# Designing a nanobody against an archaeal lipoate–protein ligase

The target is an archaeal lipoate–protein ligase, or possibly one domain of it: MKINIPSYQQGLYKSAGGLIRVFLKEKDGKIDDILFTGDFFIFPEDSLNIMAQSLKNAALDKKIIIDTLKEVYLKENVDSPGATPEDFANAVMAATSR

The starting binder is a 118-residue nanobody: QVQLVESGGGLVQAGGSLRLSCAASRSNFDILLMGWYRQAPGKQRELVADIFSNGRAAYADSVKGRFTIARDNAKNTAYLQMNSLKPEDTAVYYCNAQDSDRGIEELWGQGTQVTVSS

Co-folded model of the target and the binder:
Amino acid sequence: MKINIPSYQQGLYKSAGGLIRVFLKEKDGKIDDILFTGDFFIFPEDSLNIMAQSLKNAALDKKIIIDTLKEVYLKENVDSPGATPEDFANAVMAATSR
Amino acid sequence: QVQLVESGGGLVQAGGSLRLSCAASRSNFDILLMGWYRQAPGKQRELVADIFSNGRAAYADSVKGRFTIARDNAKNTAYLQMNSLKPEDTAVYYCNAQDSDRGIEELWGQGTQVTVSS
């Protein structure tokens, strides 16, 4: 059973580094708002917020999401042992209504 | 065969407090995420609060500052302290857990009624 959290959909994906949780709000096939939480290490501290902001208005397409997150990883020197841009993208796709 | 055993619901006056408990019936699973959802009549089931095994918690905006979630990993038990209760908090509260036994599996409790009178 899938349960909607107030206007947001939830997705979960277990990476080697821990459980990734996404809250996603879709609009017209695009990401209207997104939040990353979970049980994993990530540094710098604001990386999840920057990743979420980078995905606003992005198409809900796995390749686009991966490429966007890879750019953030490069620019911000993100360190997240066992959790990759692909893993975060899998969590986003798990939250979709498809 | 893993079941969630819920307790702590009931009737309370507005402004009062209740503490919900949720324990996994068997301890041989790795519970990644535990929490509560609630459902009032005519409404969708909504997340109230949950907590990862590393202690990170999330709360619905409507309960922030009033509710506190905690967990005891050794007992696979989560606790929801509900303070400053309002009539709007009246709902059936369902414990939820995500374990990793065969990938991510979702577990639900039977639900416990919380009724807040004015």
């Amino acid at each position: 059973m899938k349960i909607n959290i107030p206007s947001y959909q939830q997705g979960l994906y277990k990476s080697a580094g821990g459980l990734i949780r996404v809250f996603l709000k879709e609009k017209d096939g695009k990401i209207d708002d997104i939040l990353f939480t979970g049980d994993f290490f990530i540094f710098p501290e604001d990386s999840l917020n920057i990743m979420a902001q980078s995905l606003k208005n992005a198409a809900l397409d796995k390749k686009i999401i991966i490429d966007t997150l890879k750019e953030v990883y490069l620019k911000e020197n993100v360190d997240s042992p066992g959790a990759t841009p692909e893993d975060f993208a899998n969590a986003v796709m798990a939250a979709t209504s498809r | 065969q893993v079941q969630l055993v819920e307790s702590g619901g009931g009737l309370v006056q507005a402004g009062g407090s209740l503490r919900l408990s949720c324990a996994a019936s068997r301890s041989n699973f790795d519970i990644l995420l535990m929490g509560w959802y609630r459902q009032a009549p005519g409404k969708q089931r909504e997340l109230v609060a949950d907590i990862f095994s590393n202690g990170r918690a999330a709360y619905a905006d409507s309960v922030k500052g009033r509710f506190t979630i905690a967990r005891d990993n050794a007992k696979n038990t989560a606790y929801l302290q509900m303070n400053s209760l309002k009539p709007e908090d009246t709902a059936v509260y369902y414990c939820n857990a995500q374990d990793s036994d065969r990938g991510i599996e979702e577990l639900w409790g039977q639900g416990t009624q919380v009724t807040v009178s004015s």

The site comprises the target's strand residues Gln10, Leu12, Tyr13, Lys14, Leu19, Arg21, Phe23, Thr37, Gly38 and Asp39, plus Ile3 in a loop. Numbering is sequential along each chain and follows no antibody scheme.

All structures and binding outcomes here are computer predictions, not laboratory measurements. Each design is made from, and compared with, the best one so far, called the template. The first template is the starting nanobody, which cannot be placed reliably on the target.

## Positions in the three CDRs

Q: How do Leu32Ala in CDR1 and Asn54Ile and Ala58Asn in CDR2 fare together, given that the original residues have no known contacts?

A: Predicted affinity is essentially unchanged, and the template stays. The placement is still uncertain, so little can be learned about any one position.

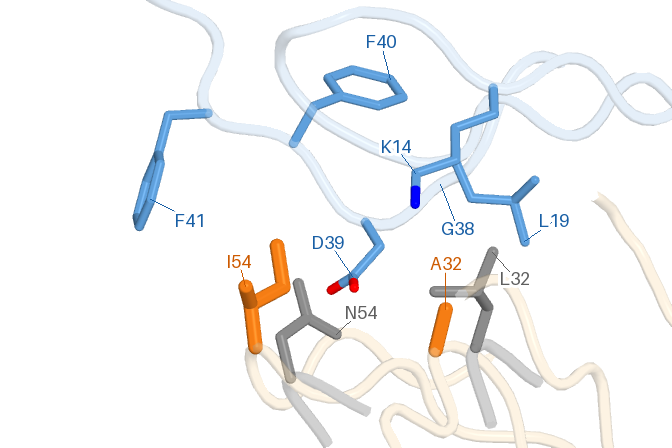
Asn54Ile and Leu32Ala with target Lys14, Leu19 and Gly38 to Phe41; in close-ups, old side chains are gray, new ones orange and target residues blue. Throughout, dashed lines are the polar contacts of just the one model drawn; only those that persist from model to model count as bonds in the text.

Q: The binder's Gln98, in CDR3, also has no assignable partner. What does Gln98Leu do?

A: Predicted affinity falls. Leucine gives up glutamine's hydrogen-bonding amide, but with neither design reliably placed, contacts cannot explain the loss.

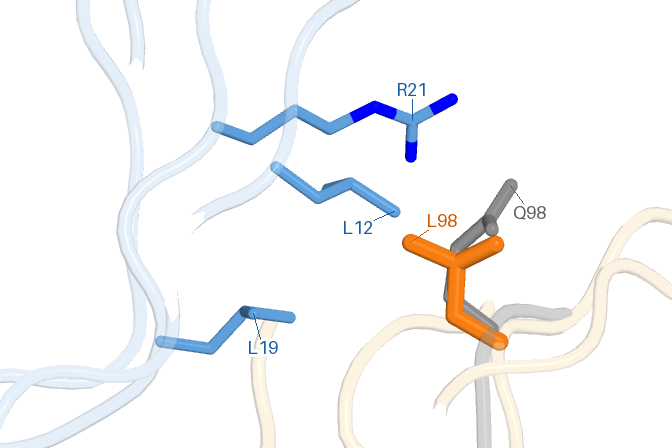
Gln98Leu with target Leu12, Leu19 and Arg21, the old binder laid onto the new pose.

Q: Ala58Asp puts a negative charge in CDR2, where the alanine's contacts are unknown. What follows?

A: This is a poorer predicted binder. Its position on the target remains unresolved, as does the reason for the drop.

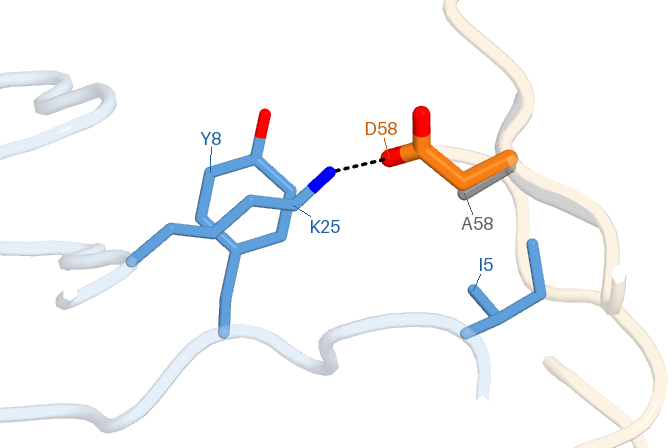
Ala58Asp with target Ile5, Tyr8 and Lys25, the old binder laid onto the new pose.

Q: Ser53Tyr replaces a small CDR2 residue, again without known contacts, with an aromatic one. What is the effect?

A: Predicted affinity rises, and Ser53Tyr enters the template. The nanobody now has a credible placement, although Tyr53 only grazes the target's Asp39. So light a contact hardly explains the gain; the ring may instead favor a loop shape that presents its neighbors well.

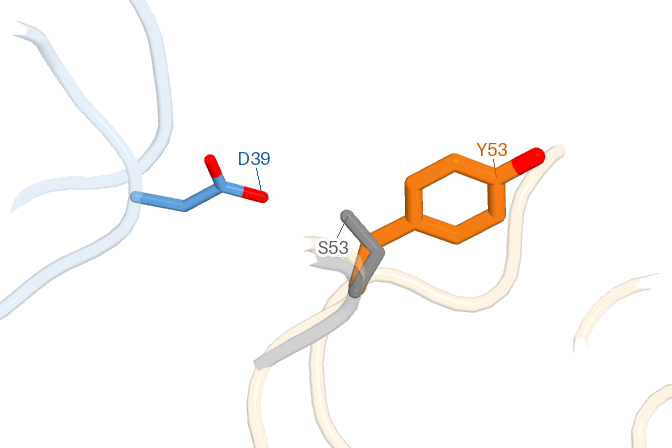
Ser53Tyr with target Asp39.

## CDR2 and its neighbors around Leu19, Arg21 and Asp39

Q: In this template, the binder's Ala58 brushes the target's Arg21. How does Ala58Asp fare here?

A: It is expected to reduce affinity, and the placement becomes uncertain. An acid near an arginine looks attractive, but a carboxylate is costly to strip of water unless it pairs precisely, which may be the problem.

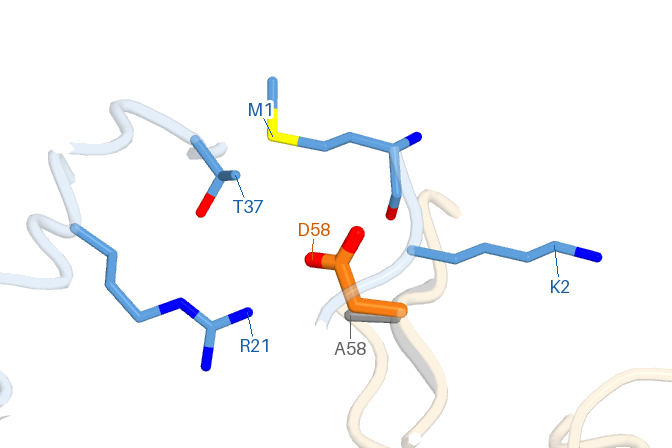
Ala58Asp with target Met1, Lys2, Arg21 and Thr37, the variant laid onto the template's pose.

Q: The binder's Tyr59, in CDR2, makes no lasting contact with the target. What does Tyr59Leu do?

A: Predicted affinity holds about level, and the template is kept. The pose shifts, but Leu59 finds no consistent partner either, suggesting that this side chain contributes little directly.

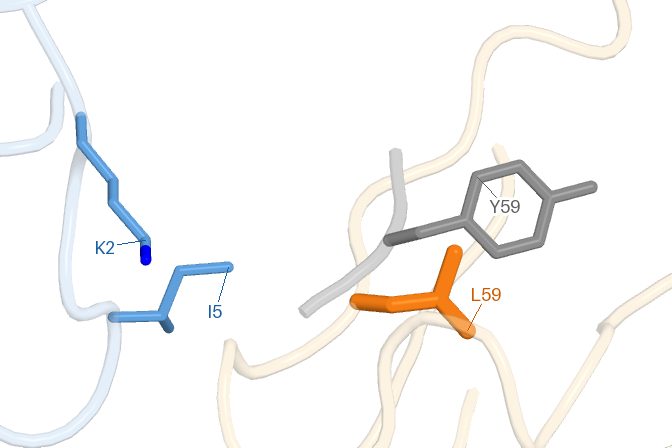
Tyr59Leu with target Lys2 and Ile5.

Q: The binder's Asp50 forms a salt bridge with the target's Arg21. Its Tyr53 grazes Asp39, while Asn54 rests against Asp39 and hydrogen-bonds to it, partly through backbone. What comes of Asp50Leu, Tyr53Glu and Asn54Glu?

A: The result is a large predicted loss, with no reliable placement. Leucine cannot form the salt bridge, and two new acids near Asp39 would probably repel it. Their separate effects cannot be told apart.

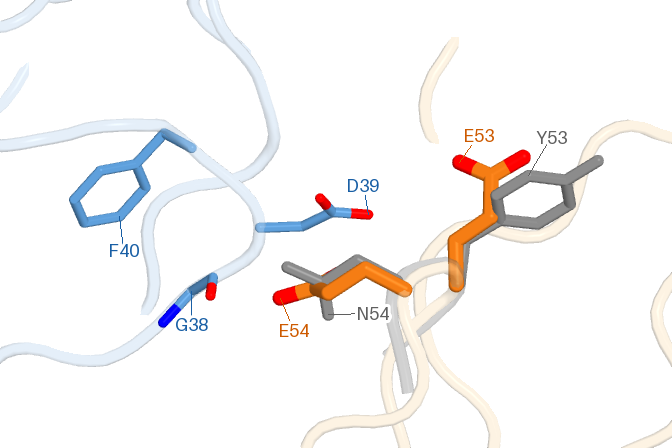
Asn54Glu and Tyr53Glu with target Gly38, Asp39 and Phe40, the variant laid onto the template's pose.

Q: Besides the Asp50 bridge, the binder has Leu32 against the target's Leu19, and CDR3's Ile104 against Leu12, Tyr13 and Leu19. What about Leu32Asp, Asp50Trp and Ile104Thr together?

A: Predicted affinity falls sharply, and the pose becomes uncertain. Two hydrophobic side chains turn polar while a bulky ring replaces Arg21's charged partner. Any of these could be responsible.

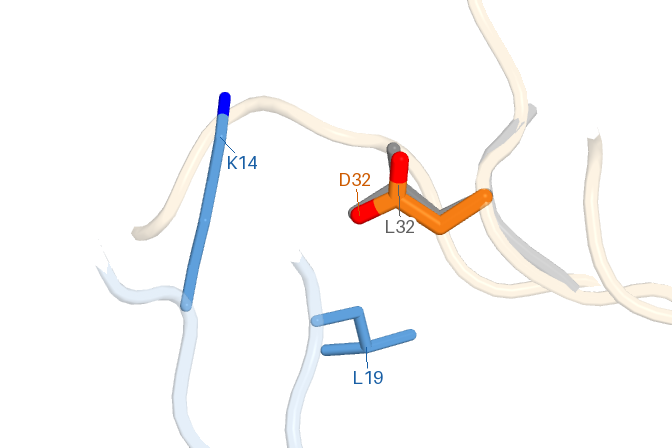
Leu32Asp with target Lys14 and Leu19, the variant laid onto the template's pose.

Q: Asn54Asp keeps the shape of the residue that hydrogen-bonds to the target's Asp39. What happens?

A: This is a far poorer predicted binder, with no dependable placement. The amide, a hydrogen-bond donor, becomes a carboxylate beside another carboxylate, so repulsion is the likely cause.

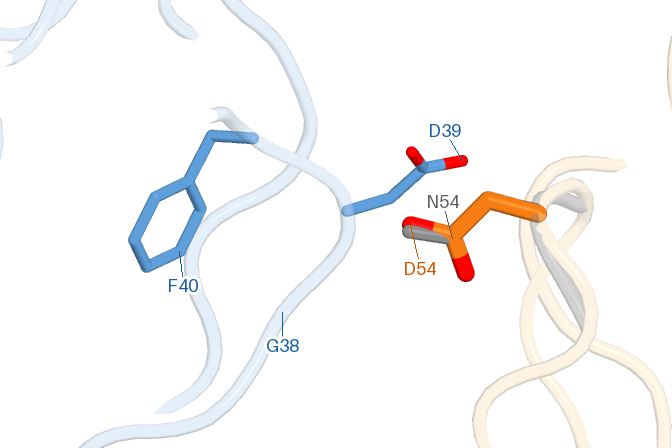
Asn54Asp with target Gly38, Asp39 and Phe40, the variant laid onto the template's pose.

Q: The binder's Asp50 pairs with Arg21, its Phe52 lies across the target's Leu19, Arg21, Thr37, Gly38 and Asp39, and CDR3's Gly103 skims Lys14. How do Asp50Arg, Phe52Leu and Gly103Ala fare?

A: They are expected to reduce affinity greatly, and no clear pose remains. Arg50 would face a like charge, leucine offers less surface than the ring, and alanine restricts the backbone. The design does not isolate a cause.

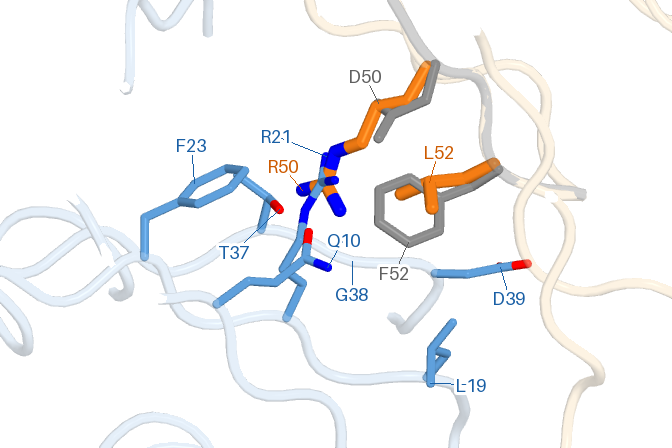
Phe52Leu and Asp50Arg with target Gln10, Leu19, Arg21, Phe23 and Thr37 to Asp39, the variant laid onto the template's pose.

Q: Asp50Glu lengthens the binder's partner for Arg21 by one carbon. What is the outcome?

A: Predicted affinity falls steeply, and the nanobody can no longer be placed with confidence. Since the charge is preserved, the salt bridge probably depends on aspartate's shorter reach as well.

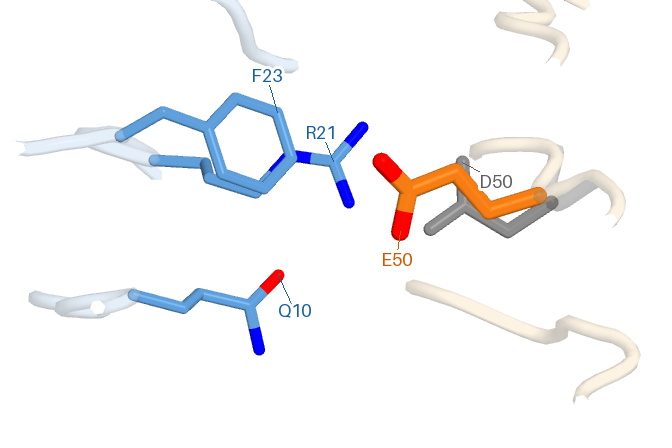
Asp50Glu with target Gln10, Arg21 and Phe23, the variant laid onto the template's pose.

## CDR3 and the patch around Leu12 and Leu19

Q: The binder's Ile104 nestles against the target's Leu12, Tyr13 and Leu19. What does Ile104Arg do?

A: It brings a large predicted loss and an uncertain pose. A long, charged side chain probably suits this hydrophobic patch poorly, especially with the target's positive Lys14 nearby.

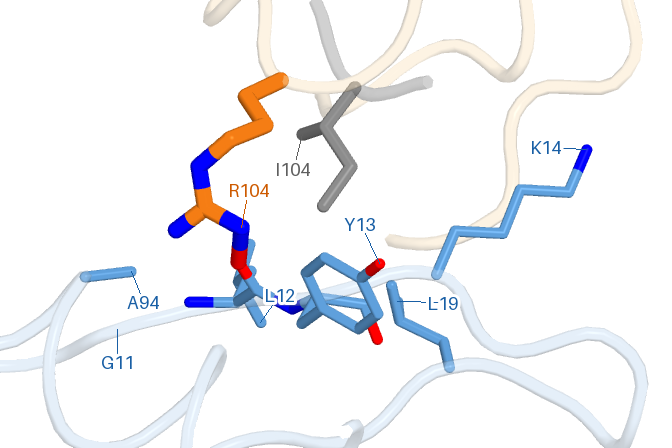
Ile104Arg with target Gly11 to Lys14, Leu19 and Ala94.

Q: The binder's Asn28, in CDR1, has no regular partner, Ala58 brushes Arg21, and Ile104 covers that same patch. What follows from Asn28Asp, Ala58Asp and Ile104Leu?

A: Predicted affinity falls a long way, and the placement is unreliable. Ala58Asp is unfavorable alone and may contribute here, so this design cannot settle the effect of the other two mutations.

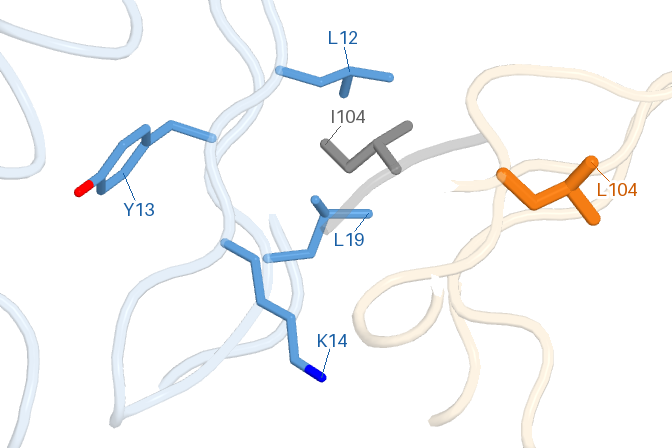
Ile104Leu with target Leu12, Tyr13, Lys14 and Leu19, the variant laid onto the template's pose.

## The surface from Leu19 to Asp39

Q: Phe52Tyr adds a hydroxyl to the binder ring that spans Leu19, Arg21 and Thr37 to Asp39. What is the effect?

A: It is expected to reduce affinity, and the pose is no longer well defined. The ring may sit too snugly to accommodate an extra polar group.

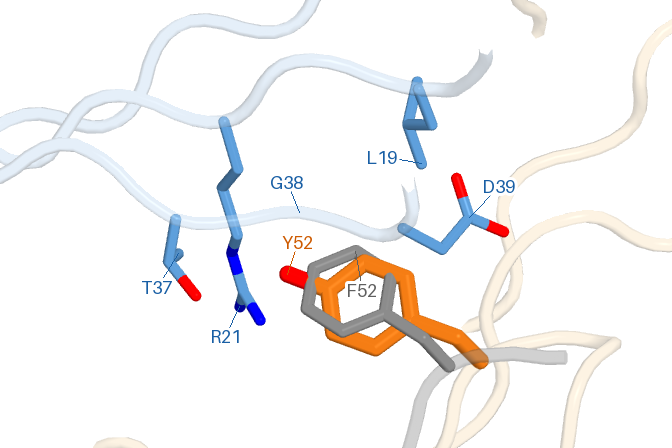
Phe52Tyr with target Leu19, Arg21, Thr37, Gly38 and Asp39.

Q: The binder's Leu32 leans on the target's Leu19. How does Leu32Phe fare?

A: This is a poorer predicted binder, without a trustworthy placement. Both side chains are hydrophobic, so the larger, more rigid ring may simply fit less well.

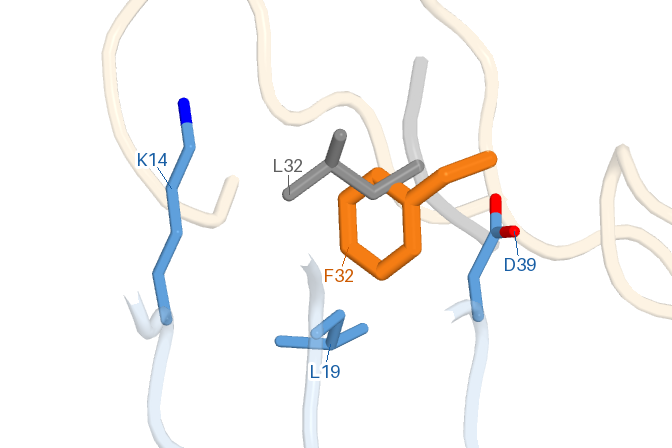
Leu32Phe with target Lys14, Leu19 and Asp39.

Q: Asn54Gly removes the side chain from a binder residue that rests against and hydrogen-bonds to the target's Asp39. What happens?

A: Predicted affinity rises sharply, and Asn54Gly joins Ser53Tyr in the template. Gly54 keeps only a backbone hydrogen bond to Asp39. Elsewhere, the binder's framework Leu47 moves from the target's Ile5 to Ile3, Ala58 also settles against Ile3, and Phe52 leaves Thr37.

Glycine may let the loop turn more easily and seat better. The asparagine side chain is evidently dispensable, which supports added charge as the reason for the earlier loss with aspartate.

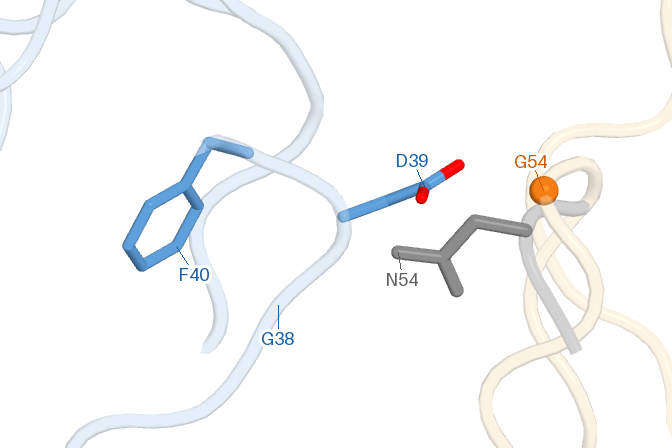
Asn54Gly with target Gly38, Asp39 and Phe40.

Q: The binder's Arg56, in CDR2, hydrogen-bonds to the backbone of the target's Gly38. Ala58 rests on Ile3, and Ile104 contacts Leu12, Tyr13, Lys14 and Leu19. What do Arg56Gly, Ala58Asn and Ile104Leu do together?

A: They give a predicted gain, and all three are carried forward. Gly56 has no persistent contact, Asn58 lightly touches Ile3 and Arg21, and Leu104 sits against just Leu12 and Leu19. These sparser contacts do not explain the gain, and no single mutation can take the credit. Ile104Leu appears in both a losing and a winning combination, so its own effect remains open.

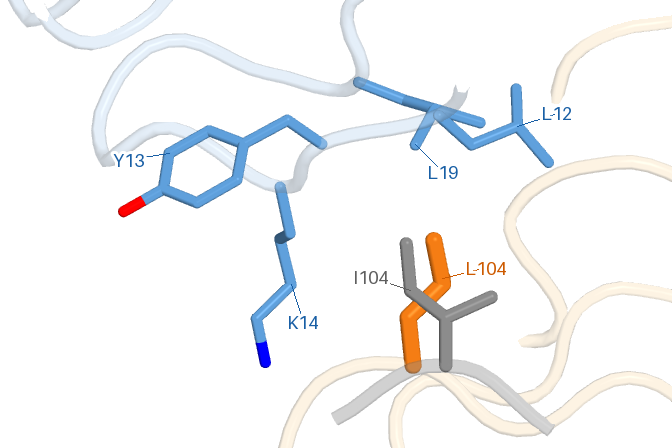
Ile104Leu with target Leu12, Tyr13, Lys14 and Leu19.

## The whole interface

The best design carries Ser53Tyr, Asn54Gly, Arg56Gly, Ala58Asn and Ile104Leu. It is a far better predicted binder than the start, with a confidently modelled interface.

Its sequence is: QVQLVESGGGLVQAGGSLRLSCAASRSNFDILLMGWYRQAPGKQRELVADIFYGGGANYADSVKGRFTIARDNAKNTAYLQMNSLKPEDTAVYYCNAQDSDRGLEELWGQGTQVTVSS

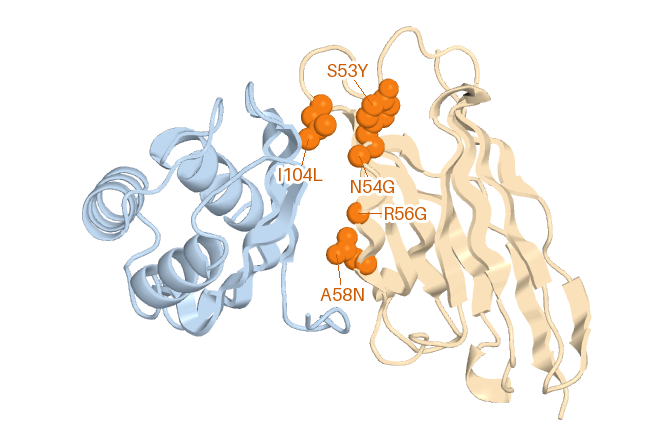
The final complex, with the target pale blue, the binder pale orange and side chains that differ from the start as orange spheres.

The predictions favor hydrophobic cover for the target's Leu12 and Leu19, with precise polar contacts around it. The binder's Leu32, Leu33, Phe52 and Leu104 gather on Leu19, while Gln98 and Leu104 cover Leu12. The target's Lys14 lies against Leu32 and makes backbone hydrogen bonds with Ser100 and Gly103, and framework Leu47 rests on Ile3.

In CDR2, the predictions favor a short acid, Asp50, opposite the target's Arg21, and a plain phenyl ring at 52 across Leu19, Arg21, Gly38 and Asp39. They also favor tyrosine over serine at 53, perhaps indirectly, and glycine at 54, with its backbone hydrogen bond to Asp39. Position 104 appears to need an aliphatic side chain, either isoleucine or leucine.

They argue against aspartate at 54 or 58, arginine at 104 and, less informatively, leucine at 98. Even the conservative enlargements Asp50Glu, Phe52Tyr and Leu32Phe lower predicted affinity, so this site seems to demand the right size as well as the right chemistry.